Reading the interface of a nanobody against a bacterial DUF1579 protein

A glutamate on a strand of the target, a bacterial DUF1579 domain-containing protein, faces the binding loops of this nanobody. Every structure and outcome here is computed, and none is measured.

Target sequence: MMMKLIAALGFVLLSASQSIAQNAVAGARDFDWEMGVWETTVRVRAPLDPDAAWTTFEGVSDIRPVSDGRANMVDLDVAAGGGARIQGVSLRLFNPRTGQWSLTFASMRDGVLTAPVYGGFVGGRGVFHGQDAVDGRMVLVRFVISDVTATSARFVQSYSSDGGRTWIDNWIATDVRRPAAPGDQAGT

Starting nanobody: DVQLVESGGGLVQPGGSLRLSCAASGDISSFFSVGWYRQAPGKQRELVATIFGSGRTYYADSVKGRFTISRDNAKNTVYLQMNSLRPEDTAVYYCNAHRYTEEEGVYYYWGQGTLVTVSS

Predicted starting complex, target first:
Amino acid sequence: MMMKLIAALGFVLLSASQSIAQNAVAGARDFDWEMGVWETTVRVRAPLDPDAAWTTFEGVSDIRPVSDGRANMVDLDVAAGGGARIQGVSLRLFNPRTGQWSLTFASMRDGVLTAPVYGGFVGGRGVFHGQDAVDGRMVLVRFVISDVTATSARFVQSYSSDGGRTWIDNWIATDVRRPAAPGDQAGT
Amino acid sequence: DVQLVESGGGLVQPGGSLRLSCAASGDISSFFSVGWYRQAPGKQRELVATIFGSGRTYYADSVKGRFTISRDNAKNTVYLQMNSLRPEDTAVYYCNAHRYTEEEGVYYYWGQGTLVTVSS
């Protein structure tokens, strides 16, 4: 009885200590630039098919810190001209032991999180890798965040079915920051 | 550079209608988005409505169902049709355009504003 209670209390204390250390670790603030509301354009096509037609969705992404900045969440809401809608969330978690971020996504249509991708930012460019399945076939996933400025960013997801020899894009997003307040980044 | 000129503001009774216009000096279809913001005295400027390059629209909850944003590419003009106006719609209305290039990022352009007053 006592040993189980002591272990539970020790875990709580360790978690609080690691939260403070997590915020001091290099890479822990890699997503701070993304916080706020963005106008989002996303091109989406069938995975692993370089000849598939793209469908364009437009709308809003809202990125908020959670858990004292140890994590953040994207709330995505975009729609296409034919009435199709993508409403989803992305959860990003920092691992202070490895210095890496894990990223996962869920569409509200399916309500199931993707297998995470892992990585971080180097020189203002985020590169994340993972694995997934497409129609029962295991694939490599690459997610790249690039061209980051105070007011814009680009996001590209690619799959490889040949061990990373070739990559086929299936999700390309551009975000443009909505002015957080009139006067911030107001028209020049 | 790009100039945006708003017009169509004025005094209107509650329940009335106004149509605001935002005329652009450049090709309005080339913008990432064009939108209307408003600022009431003593309050922060808030988004009212947005129209994207594809023609897709989004609205603030406070105006959804009452306001309609639209675009006329031939006239290089974006409109805000405001129906069922309420006293809380009283504000200066600003047109805003977003231009994006991969090399330079985003540019924001603002008009000078047009006053809408809703009172009996």

Numbering is sequential along each chain, with no antibody scheme. The glutamate is target E39, and residues not marked as the target's belong to the binder. Each variant is built on and compared with the reference, the best design so far.

Does F32N+Y58L make a better or a worse binder? F32, in CDR1, rests against target E39, T41 and V176, while Y58, in CDR2, has no steady contact.

Result: A worse binder, by prediction. No reliable pose emerges. Asparagine may be too small and polar to replace the ring, though Y58L could contribute.

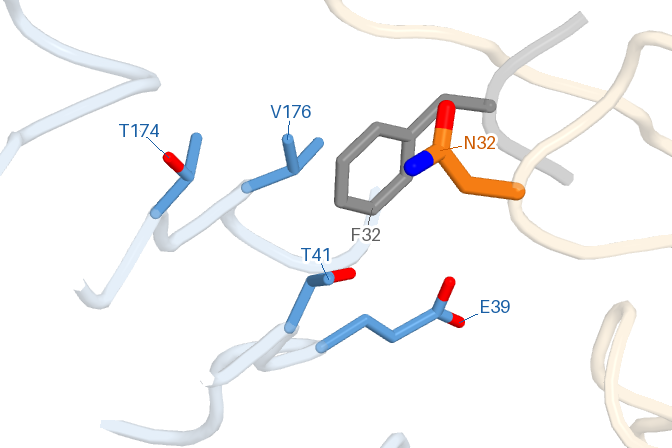
F32N beside target E39, T41, T174 and V176, with the old side chain gray, the new one orange and the target's residues blue. Here and below, any dashes link polar atoms that lie close in one sampled model; only those that persist from model to model count as bonds in the text.

How is binding affected by F32E+V106Y? F32 covers the patch beside target E39, and V106, in CDR3, lies against target T151 and V176.

Result: Negatively, in the model. The complex is left uncertain. The new glutamate might repel target E39, or the tyrosine might crowd its site.

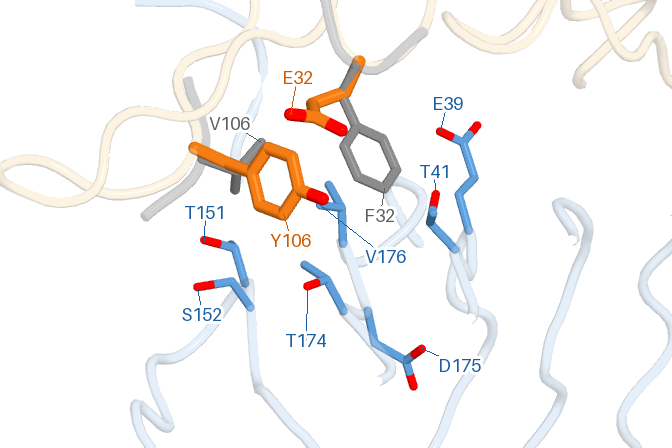
F32E+V106Y laid onto the reference pose, near target E39, T41, T151 and V176.

Would swapping the reference for Y100T improve binding? Y100, in CDR3, lies across target S152, T174 and V176.

Result: No, a setback is predicted. The binder cannot be placed with confidence. Threonine probably lacks the reach and flat surface to cover these small side chains.

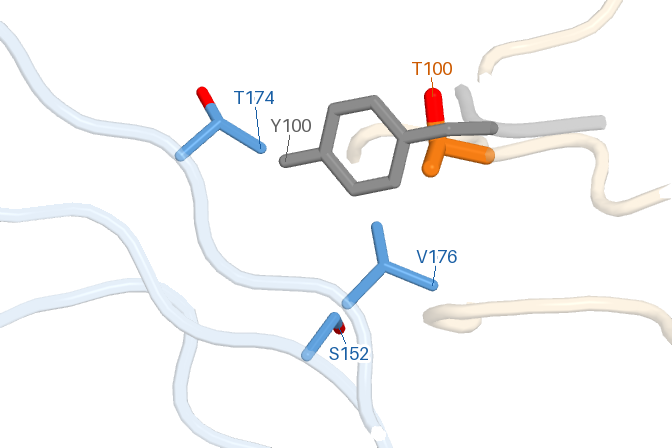
Y100T with target S152, T174 and V176.

Might S30I+H98A be expected to bind more poorly? S30, in CDR1, has no steady contact, and H98, in CDR3, hydrogen-bonds to target E39.

Result: Yes, poorer binding is expected. No dependable pose is found. Alanine gives up the hydrogen bond and may offer little packing in exchange, but S30I could also be responsible.

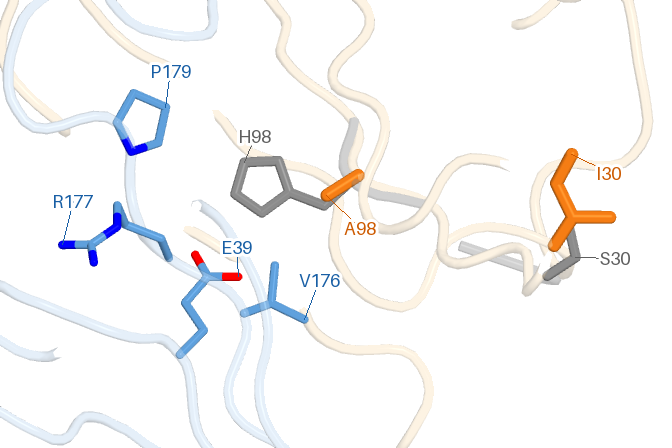
S30I+H98A laid onto the reference pose, near target E39, V176 and P179.

How does S33H change affinity? S33, in CDR1, hydrogen-bonds to target E39.

Result: It lowers the predicted affinity. The binding mode is unresolved. Histidine can donate a hydrogen bond, but its ring may not fit where serine does.

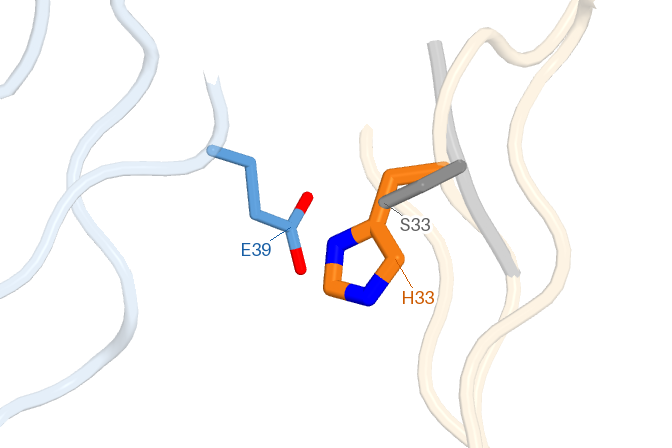
S33H laid onto the reference pose beside target E39.

Is the binder improved by S33T? This edit keeps the hydroxyl that S33 offers target E39 and adds a methyl group.

Result: It appears not; modelled binding worsens. The pose is again uncertain. Even a small branch may crowd the site or turn the hydroxyl away.

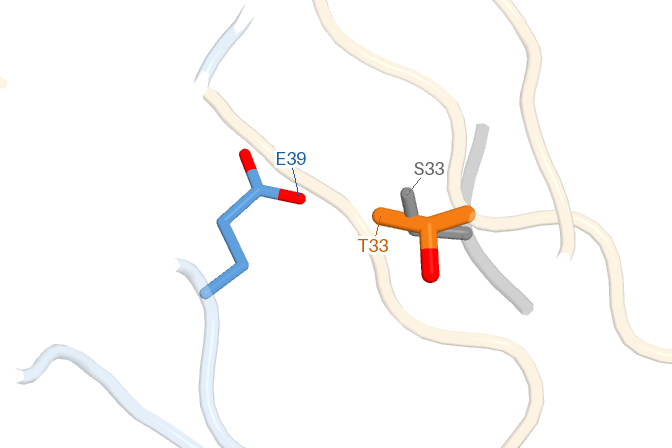
S33T beside target E39.

Does S33W+F52N make a better or a worse binder? S33 bonds to target E39, and F52, in CDR2, rests on target E39, E58 and G59.

Result: A worse binder is predicted. No convincing complex forms. Tryptophan may be too bulky, and asparagine may cover the target poorly; the effects cannot be separated.

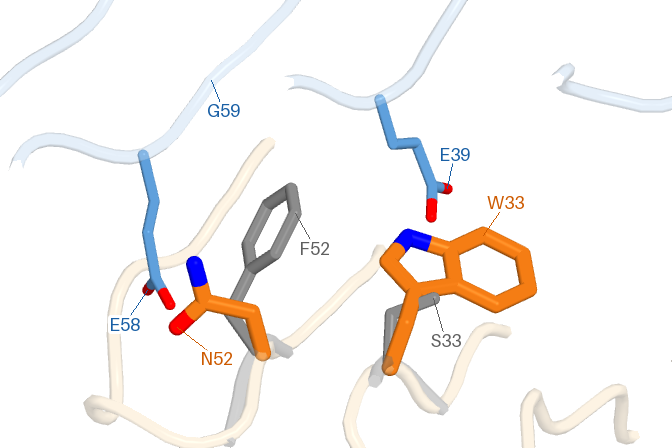
S33W+F52N laid onto the reference pose, with target E39, E58 and G59.

How is binding affected by H98P+V106T? H98 hydrogen-bonds to target E39, while V106 touches target T151 and V176.

Result: Positively, by a large predicted margin, and this variant becomes the reference. P98 packs against target V176. T106 keeps its contact with that valine and hydrogen-bonds to the backbone of target T151, while Y108 gains target A186. Nonpolar packing at 98 and a hydroxyl on a valine-shaped side chain at 106 may both help, but neither edit is tested alone.

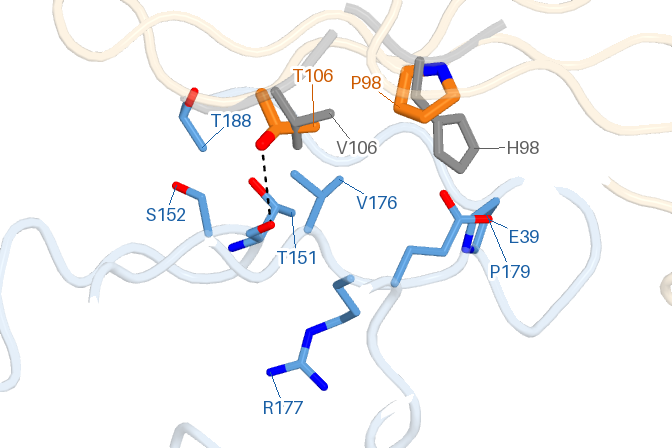
H98P+V106T with target E39, T151, V176 and P179.

Would swapping the reference for F32A+Y100S improve binding? F32 now spans target E39, T40, T41, T174 and V176, and Y100 covers target S152, T174 and V176.

Result: No, the model predicts a setback. A32 only grazes target E58, and S100 just brushes target S152 and V176. E102 loses a salt bridge to target R154 and sits near the like-charged target D147. Added hydrogen bonding from T106 to target T151 apparently cannot make up for the missing rings.

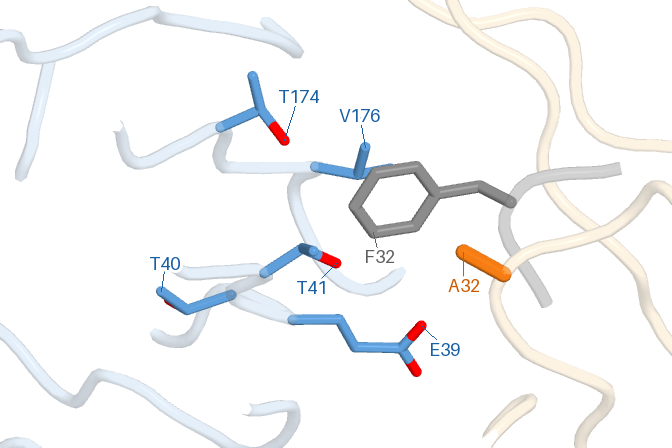
F32A with target E39, T40, T41, T174 and V176.

Might P98Y+Y107K be expected to bind more poorly? P98 sits against target V176, and Y107, in CDR3, only skims target Q185 and A186.

Result: Yes, much poorer binding is expected. No trustworthy pose remains. Tyrosine may overfill the space at 98, although the new lysine could share the blame.

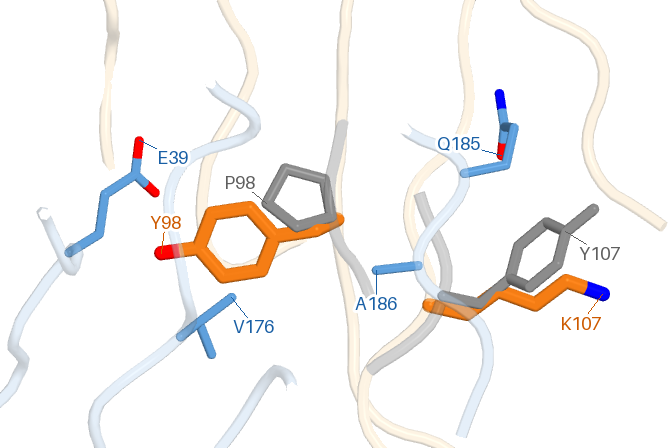
P98Y+Y107K laid onto the reference pose, with target E39, V176, Q185 and A186.

How does Y108L change affinity? Y108, in CDR3, lies against target T151, P179 and A186 and hydrogen-bonds to the backbone of target R177.

Result: It sharply lowers the predicted affinity. The model cannot settle on a pose. Leucine stays hydrophobic, so the missing hydroxyl or the flat ring, well suited to packing against proline, probably matters.

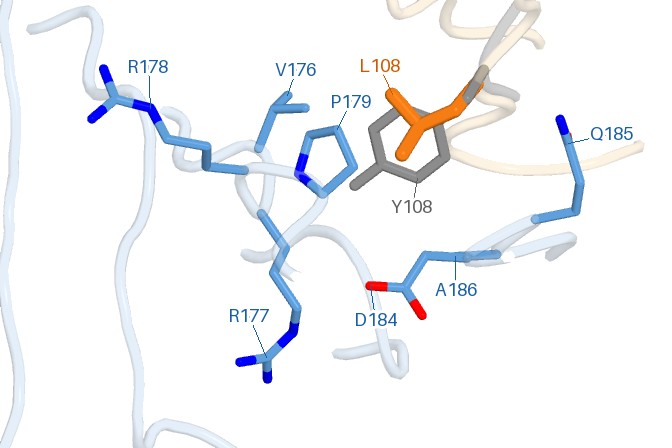
Y108L laid onto the reference pose, near target R177, P179 and A186.

Is the binder improved by S33A+E104A? S33 bonds to target E39, while E104, in CDR3, makes only glancing contact with target T188.

Result: It appears not; computed binding worsens greatly. The placement becomes unreliable. Losing the serine hydroxyl is the likelier cause, though E104A is not ruled out.

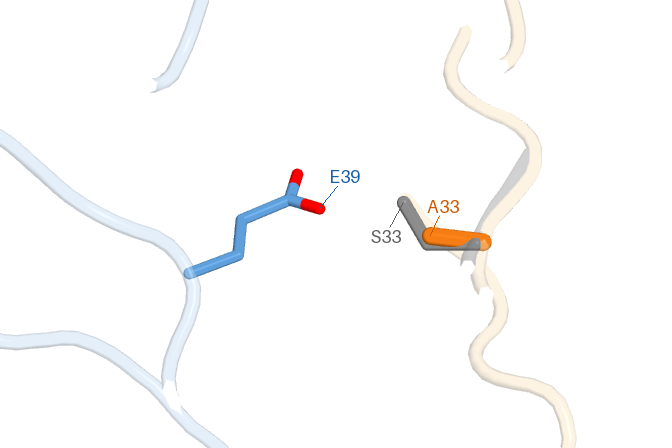
S33A laid onto the reference pose beside target E39.

Does F32L+T106S make a better or a worse binder? F32 spans the patch from target E39 to V176, and T106 bonds to the backbone of target T151 and touches target V176.

Result: A worse binder, according to the model. L32 packs only against target E39. S106 still bonds to target T151 and touches target V176, which Y108 now also reaches. The reduced coverage at 32 seems the likelier cause, but the edits come together.

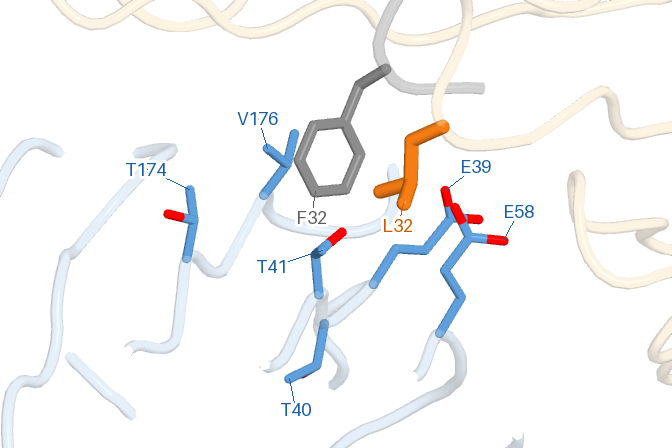
F32L with target E39, T41, T174 and V176.

How is binding affected by P98V? P98 rests against target V176.

Result: Very positively, by prediction, and this variant becomes the reference. V98 packs against target P179 instead, and T106 gains a hydrogen bond to target T151. F32 loses target T174, and Y108 loses target A186. Valine may fill the space better or suit the backbone better than proline, though the contacts alone do not explain so large a gain.

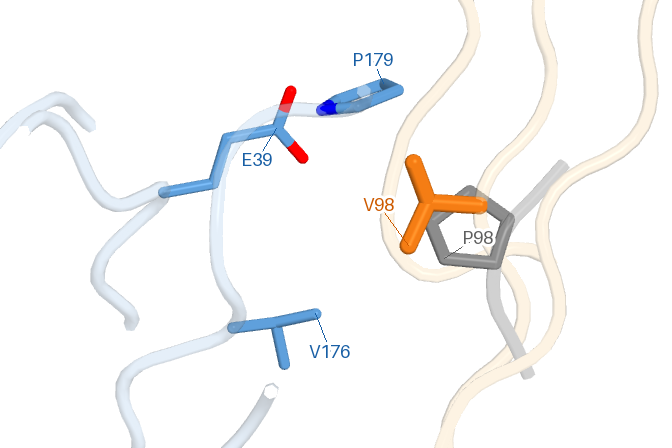
P98V with target E39, V176 and P179.

Would swapping the reference for S33K improve binding? S33 still hydrogen-bonds to target E39.

Result: No, a large setback is predicted. K33 packs against target E39 and forms a salt bridge with it, while contact with target A181 passes from framework R45 to W110. The charges match, but the long side chain probably fits poorly where a short hydroxyl serves.

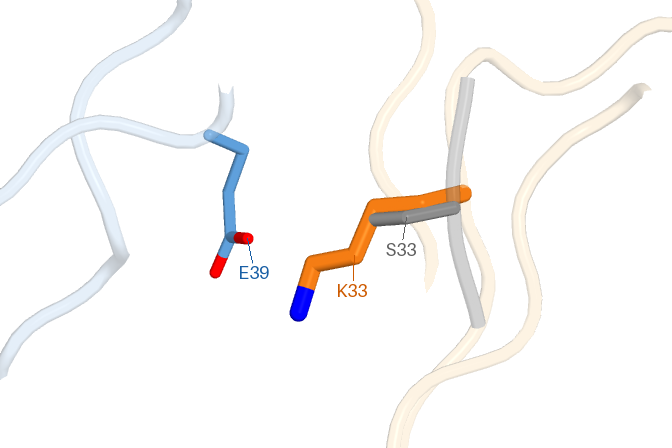
S33K beside target E39.

Might Y58S be expected to bind more poorly? In the current reference, Y58 touches target V60.

Result: No; predicted binding is similar, and the reference stays. S58 has no steady contact, and N96 loses target P179. The tyrosine's contact appears to be dispensable.

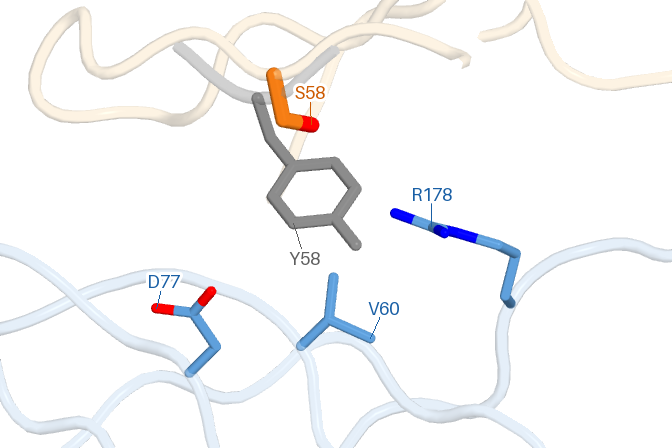
Y58S with target V60, D77 and R178.

How does F52V+R56S change affinity? F52 rests on target E39, E58 and G59. R56, also in CDR2, hydrogen-bonds to the backbone of target E58 and lies against target E58 and A79.

Result: It greatly lowers the predicted affinity. No credible pose is found. Both edits shorten side chains, and one removes a positive charge near target E58, so either could weaken the loop's hold.

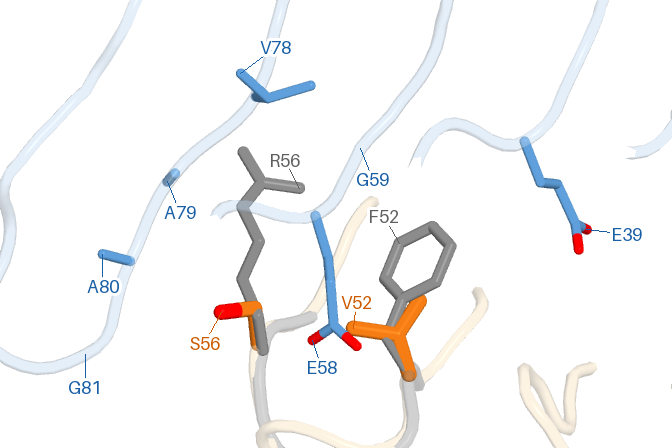
F52V+R56S laid onto the reference pose, with target E39, E58, G59 and A79.

The best design overall carries H98V+V106T relative to the start. It is predicted to bind far better, with a confidently modelled interface.

Final nanobody: DVQLVESGGGLVQPGGSLRLSCAASGDISSFFSVGWYRQAPGKQRELVATIFGSGRTYYADSVKGRFTISRDNAKNTVYLQMNSLRPEDTAVYYCNAVRYTEEEGTYYYWGQGTLVTVSS

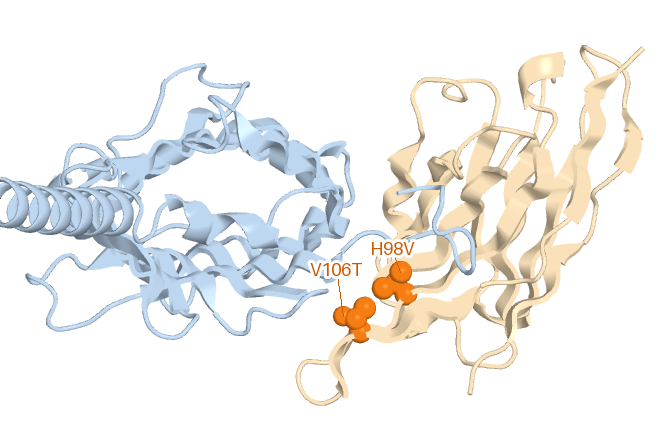
The final complex, with the target pale blue, the binder pale orange and the side chains that differ from the start as orange spheres.

The predictions favor a binder that meets target E39 with serine at 33 and covers the strands around target T41, T174 and V176 with aromatic rings at 32 and 100. Near target P179 they favor compact, nonpolar valine at 98 and tyrosine at 108, which also bonds to the backbone of target R177. Threonine at 106 suits target T151, and F52 and R56 appear to hold the region around target E58, though these positions, like 32, are tested only in paired edits. Position 58 tolerates serine.

The predictions argue against shrinking the rings at 32, 52, 100 and 108, against placing a bulky residue at 98, and against replacing S33, even with a lysine that pairs with target E39.